User: The target is an antibiotic biosynthesis monooxygenase from Pseudomonadota, possibly just one domain of it, and the binder is a nanobody.

Target sequence: MAAGVILEVKAKPGTGDELVAFFRSILPETRAHDGCTSVETLRNSDDPDLVVVVEVWESREQYEKYLAWQRDRGTSARLIGRLAESPSIRHFELTDA

Starting nanobody: EVQLVESGGGLVQPGRSLTLSCAASGFASDRDRDGWYRQAPGKQRELVAAIFEENTYLADSVKGRFTISRDNAKNSIYLQMNSLRPEDTALYYCARKRFMFLGGSITYWGQGTQVTVSS

A model of the two together, with the target as the first chain:
Amino acid sequence: MAAGVILEVKAKPGTGDELVAFFRSILPETRAHDGCTSVETLRNSDDPDLVVVVEVWESREQYEKYLAWQRDRGTSARLIGRLAESPSIRHFELTDA
Amino acid sequence: EVQLVESGGGLVQPGRSLTLSCAASGFASDRDRDGWYRQAPGKQRELVAAIFEENTYLADSVKGRFTISRDNAKNSIYLQMNSLRPEDTALYYCARKRFMFLGGSITYWGQGTQVTVSS
């Protein structure tokens, strides 16, 4: 079953540009991985330090395998180190609406 | 509009090598993930290798034995298959997944090339 993921992250004050650049550097890896269907990075228009990554995967299992892979390589720690607060990850199923 | 034609399949003995080639025609995009899938009889199609920009993916079952590369000038994708095993026997498909803006993706498929590994 196709899986949606919304990752919401808040950069340390004034560092939103660096956070977007960080995603630009790692999301090509994500797009190469098995099961990745789409990845879009959105920046809040009213708060430039708030970034949302919207993802679609063929399955939640594939997403979780990818996330574990990035955690094991230290990528997750590098992301967390750029944030003012803990990241929010929410999981969804796609509907036909 | 995107057409993919695979070549290079055949019958080989275990331990030997093959190179699969995929000639793409039509529009290419910097949002294309190119890859090789395989399907053995009675099994689901699985992604074997993929490349997006400079980043590659290899399935665990082929890591260390297979390599994917892309020649953008020739609009061509290659799978180098070393140390072939009987379990690599499958119909191999070239595929181009185009990541669309506003979510989603479209996948273009080749017709496949057979690789058979047996004594």

What site does the nanobody cover?

Model: It covers a helix carrying target P28, E29, R31 and A32, the following loop with H33, D34 and C36, and a strand running from T37 to E40. Target E58 and K65 add salt bridges. Numbering is sequential along each chain and follows no antibody scheme. All structures and changes in binding here are computed from modelled interfaces, and none is measured.

User: What does F52Y in the binder's CDR2 do?

Model: F52Y is predicted to bind better. The phenylalanine lies against target P28, R31 and A32, and tyrosine keeps those same partners. Its hydroxyl may suit the polar surroundings while the ring still covers the helix, though the contacts show no specific cause for the gain. This candidate becomes the working design.

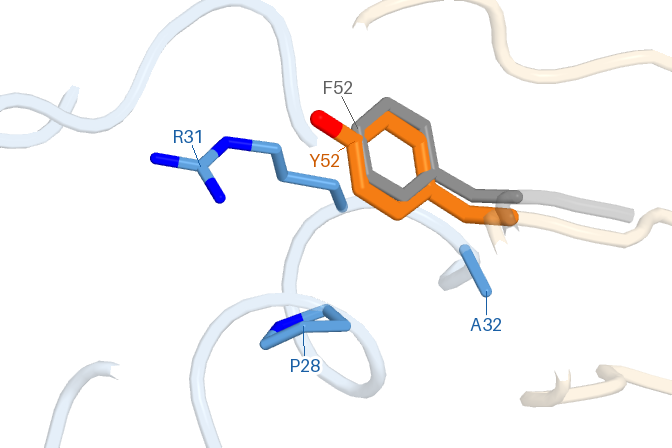
Binder F52Y is shown with the old side chain in gray, the new one in orange, and target P28, R31 and A32 in blue. The close-ups each come from a single predicted structure, whose polar contacts are dashed; the description keeps to bonds found in a majority of the models.

User: What about F101G in CDR3?

Model: F101G is predicted to be beneficial. The phenylalanine only grazes target E40, whereas the glycine makes a backbone hydrogen bond to target S38. Next door, binder L102 settles against target E40 and V54. Removing a bulky, little-used side chain probably lets the loop lie closer to the strand. The working design now carries Y52 and G101.

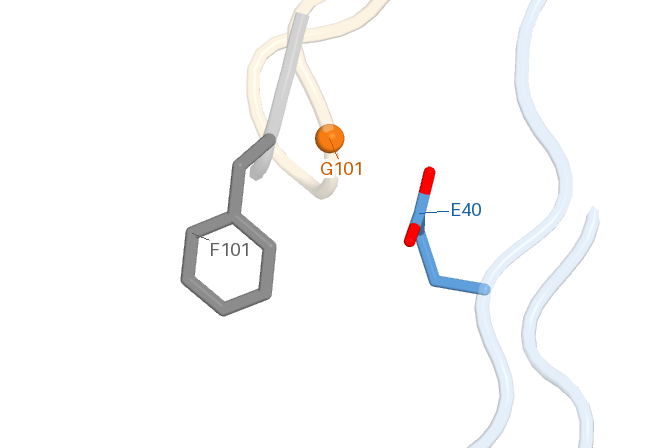
Binder F101G is shown beside target E40.

User: How does G104L, in the same loop, fare?

Model: G104L is expected to be a much weaker binder. Leucine, like the glycine before it, makes only slight contact with target T37 and S38. The backbone hydrogen bond to S38 passes from binder G101 to G103, and binder L102 loses its hold on target E40 and V54. The loop may need glycine's flexibility here to take its favored shape, so G104 stays.

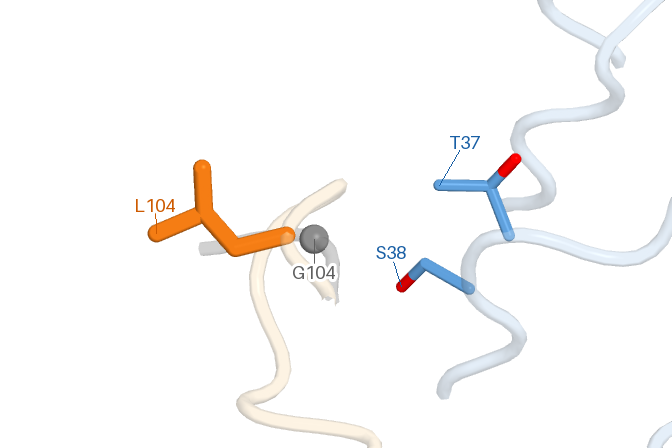
Binder G104L is shown with target T37 and S38.

User: And if binder F99 becomes isoleucine?

Model: Predicted affinity is far lower with F99I. The phenylalanine rests against target R31, C36, T37 and S38, linking helix, loop and strand. With isoleucine, the nanobody cannot be placed reliably, so there are no new contacts to interpret. A shorter, branched side chain presumably cannot cover the surface that the flat ring does. The working design keeps F99.

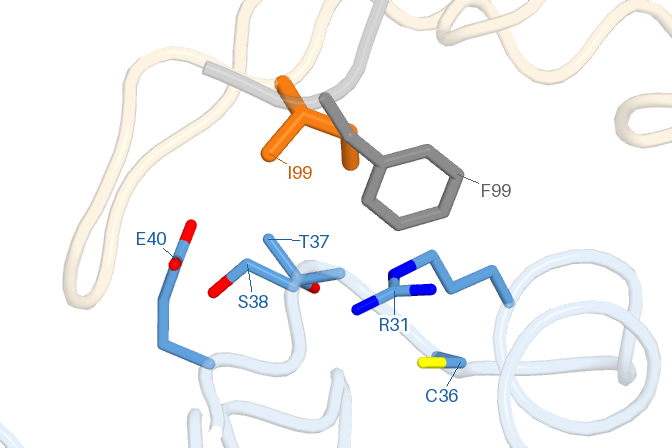
Binder F99I is shown with target R31, C36, T37, S38 and E40.

User: What happens with A50T in CDR2?

Model: A50T is predicted to bind worse. Alanine just brushes target A32, while threonine donates a hydrogen bond to its backbone. Binder R33 also changes, trading its packing against target R31 for a hydrogen bond to that residue's backbone. The new bonds may not repay the lost packing or the cost of stripping water from a hydroxyl. The mutation is left behind.

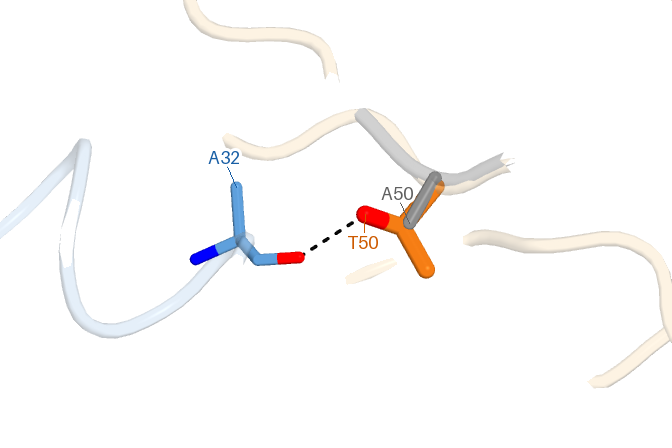
Binder A50T is shown next to target A32.

User: What is the effect of R33A in CDR1?

Model: R33A is predicted to be strongly deleterious. The arginine lies along target R31 and A32 and hydrogen-bonds to the backbone of target H33. Alanine scarcely reaches R31 and A32 and cannot make that bond. Binder K97 and S105 pick up hydrogen bonds to the target backbone at R31 and T37, respectively, but these apparently do not replace the arginine's contribution. R33 is retained.

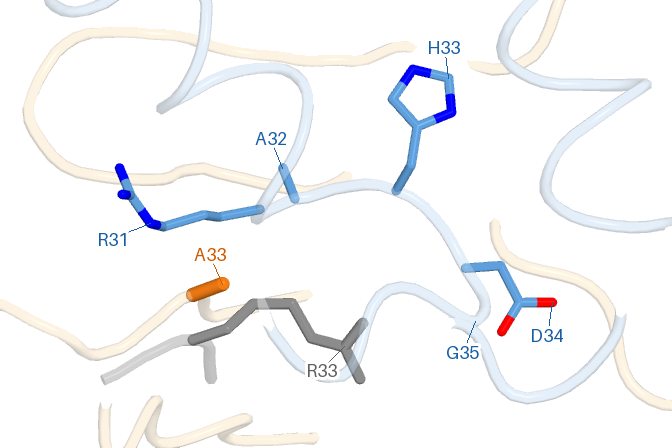
Binder R33A is shown with target R31, A32, H33, D34 and G35.

User: The binder has its own R31. What does R31S do there?

Model: R31S lowers the predicted affinity. Binder R31 forms a salt bridge with target E40, but also sits near the like charge of target R31. Serine has no lasting contact with the target, so attraction and repulsion disappear together. The result suggests that the salt bridge outweighs the repulsion, and the arginine stays.

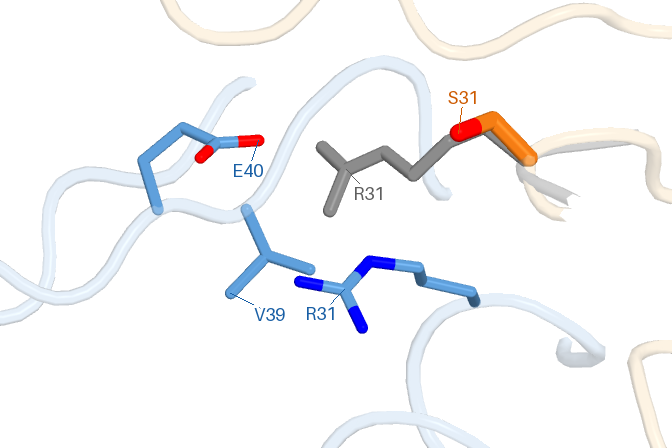
Binder R31S is shown with target R31, V39 and E40.

User: How does G101Y compare with the working design?

Model: The G101Y candidate is expected to be a weaker binder. The backbone hydrogen bond to target S38 gives way to a glancing contact with target E40, much like that of the original phenylalanine. Binder L102 also loses target V54, and binder R33 loses its packing against target R31. A ring here seems to hinder the loop's fit, so glycine remains.

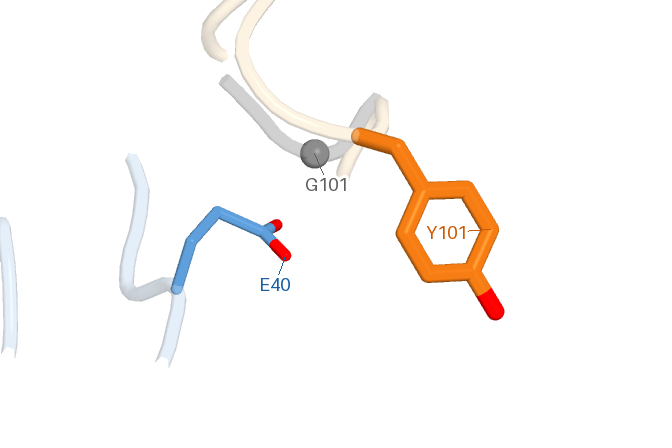
Binder G101Y is shown beside target E40.

User: What about E53L in CDR2?

Model: E53L is predicted to be neutral. Glutamate and leucine both lean on target P28, which suggests that the carbon atoms of either side chain are enough for this contact. The more hydrophobic residue brings no clear advantage, and the working design keeps E53.

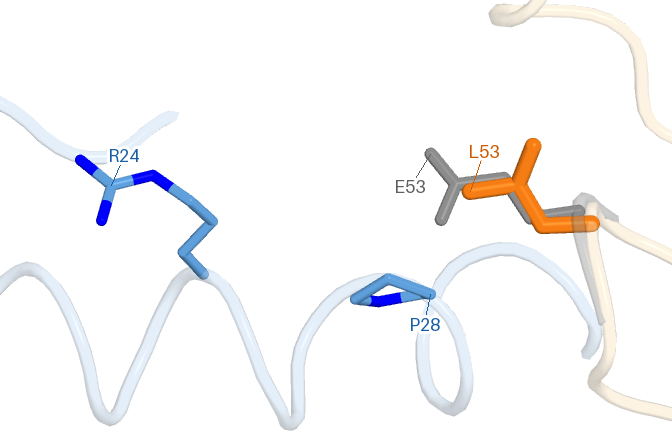
Binder E53L is shown with target R24 and P28.

User: What if binder R33 becomes glutamine?

Model: R33Q is predicted to bind far worse. The hydrogen bond to the backbone of target H33 is replaced by one to the backbone of P28, and the side chain lies against target P28 and R31 instead of R31 and A32.

The whole nanobody shifts as well. Binder L47 moves from target D34 to E29, binder N55 meets target R24, and binder Y57 takes over target P28 from Y52. Since alanine also does poorly, arginine's reach and charged tip probably help hold the pose. This mutation is not kept.

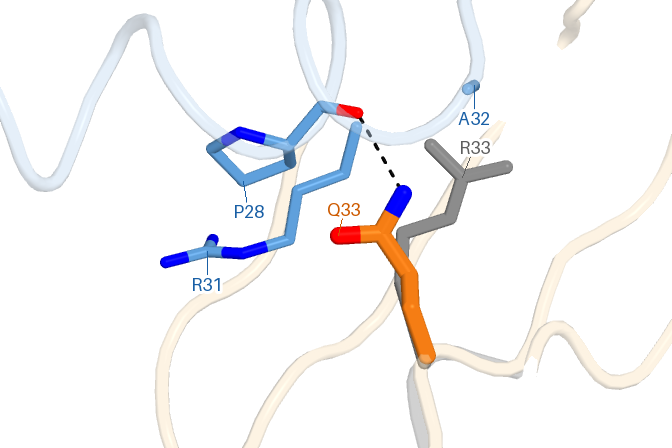
Binder R33Q is shown with target P28, R31 and A32, with the old binder laid onto the new pose.

User: And G101Q in CDR3?

Model: G101Q is predicted to be very harmful. Glutamine only skims target E40, and the backbone hydrogen bond to target S38 is gone. As with tyrosine, binder R33 and L102 lose their packing against target R31 and V54, respectively. The salt bridge from binder R31 to target E40 also breaks, which may explain the larger drop. The difficulty at this position thus extends beyond aromatic rings, and G101 stays.

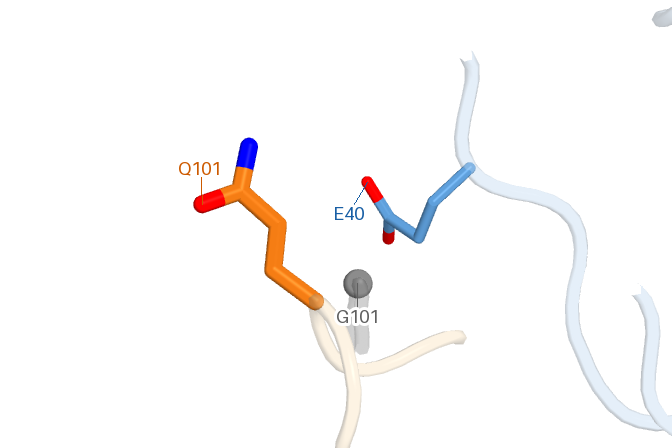
Binder G101Q is shown near target E40.

User: What does the binder mutation R98F do?

Model: Predicted affinity is lower with R98F. Neither residue makes a persistent contact with the target, so the contacts do not explain the result. An indirect effect on CDR3 shape or overall charge is possible. The working design retains R98.

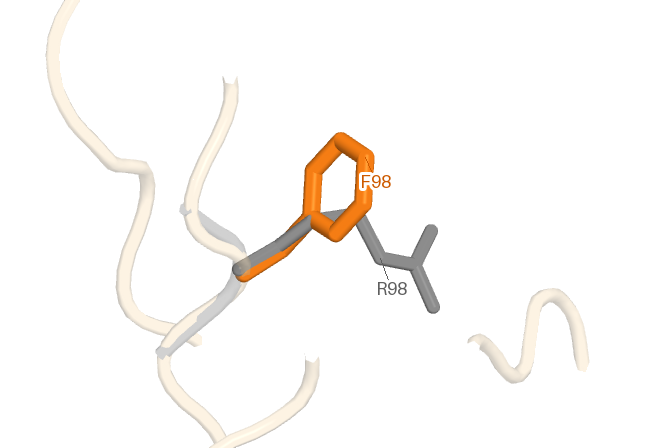
Binder R98F is shown with no target residue close enough to be drawn.

User: How does N55A in CDR2 turn out?

Model: N55A is predicted to be helpful. Alanine keeps the asparagine's contacts with target P28 and E29, and binder Y57 gains a contact with target A32. The amide appears dispensable, and a smaller side chain may let CDR2 fit more closely against the helix. A55 joins Y52 and G101 in the working design.

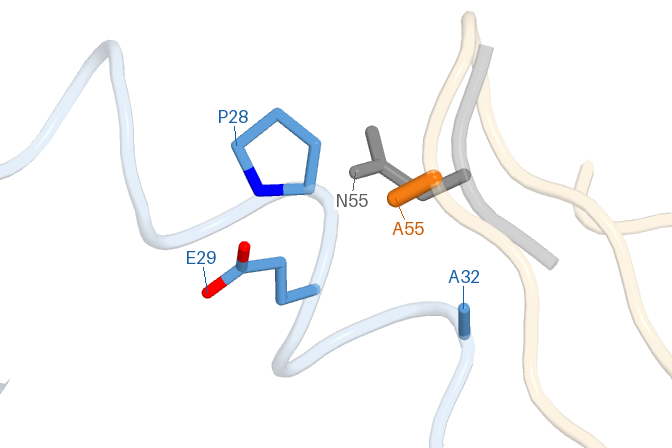
Binder N55A is shown with target P28, E29 and A32.

User: What about Y52K on that design?

Model: Y52K is expected to be a far weaker binder. Tyrosine covers target P28, R31 and A32, while the lysine candidate yields no trustworthy arrangement of the complex. Both phenylalanine and tyrosine fit here, so losing the ring is a likely cause, perhaps compounded by a positive charge near target R31. Y52 is kept.

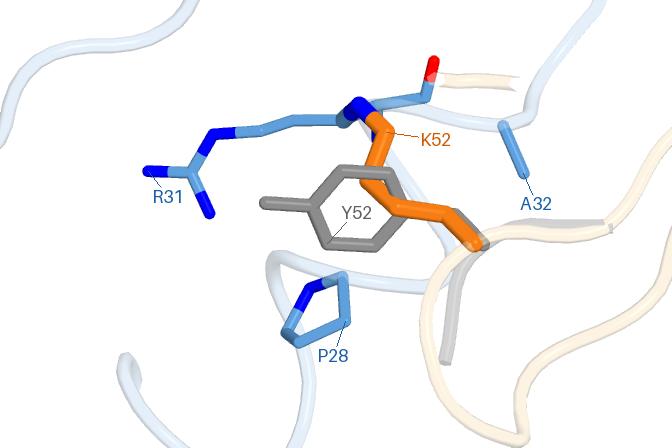
Binder Y52K is shown with target P28, R31 and A32.

User: What happens with F99D in CDR3?

Model: F99D is predicted to be severely deleterious. The ring that meets target R31, C36, T37 and S38 is removed, and the nanobody's placement becomes uncertain. Aspartate could in principle pair with target R31, but nothing in the prediction supports that. Together with the isoleucine result, this points to a need for a broad aromatic surface, and F99 remains.

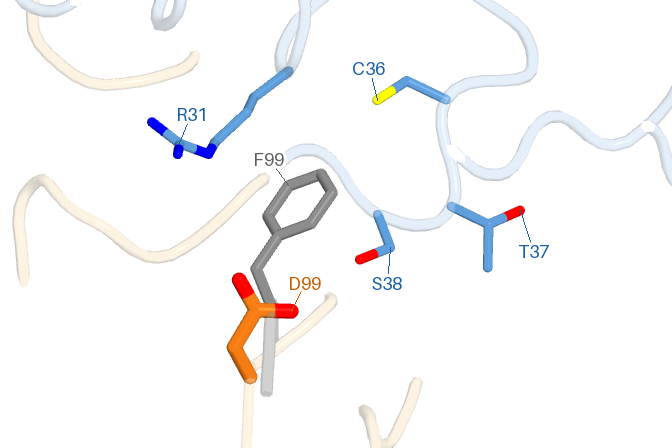
Binder F99D is shown with target R31, C36, T37 and S38, with the variant laid onto the earlier design's pose.

User: How does G101Y fare now that the binder has A55?

Model: G101Y is again predicted to bind worse. It gives up the backbone hydrogen bond to target S38 for a marginal touch on target E40. The other packing losses seen earlier do not recur, which suggests that the local backbone fit matters in itself. The working design is unchanged.

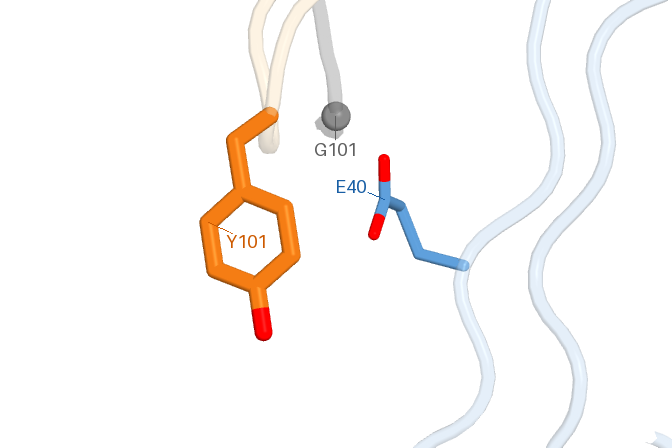
Binder G101Y is shown with target E40.

User: Which design is best overall?

Model: The nanobody carrying F52Y, F101G and N55A. It is predicted to bind far better than the starting design, and its interface is modelled with confidence.

Final nanobody: EVQLVESGGGLVQPGRSLTLSCAASGFASDRDRDGWYRQAPGKQRELVAAIYEEATYLADSVKGRFTISRDNAKNSIYLQMNSLRPEDTALYYCARKRFMGLGGSITYWGQGTQVTVSS

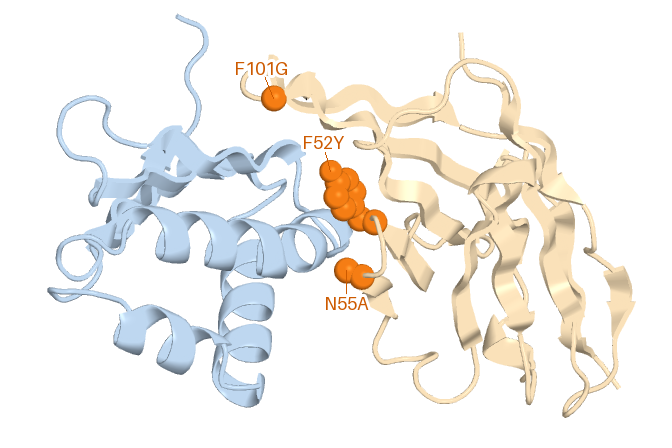
The whole final complex is shown with the target in pale blue, the binder in pale orange, and the side chains that differ from the start as orange spheres.

User: What does this target want from a binder?

Model: The predictions favor an interface built on binder R33, Y52 and F99. Position 33 suits an arginine that reaches the backbone of target H33. Position 52 suits an aromatic ring on the helix, with tyrosine ahead of phenylalanine, and position 99 suits a ring where helix, loop and strand meet. Binder R31 adds a useful positive charge opposite target E40.

Around these anchors, the predictions favor small residues: alanine at binder positions 50 and 55, and glycine at 101 and 104, which seems to let CDR3 bond to target S38 and rest L102 against target E40 and V54. Binder position 53 accepts glutamate or leucine.

They argue against removing the anchoring rings, shortening the CDR1 arginines, adding side chains at those two glycines, or putting phenylalanine in place of binder R98. An extra hydrogen bond is no guarantee of higher predicted affinity when existing packing is lost along the way.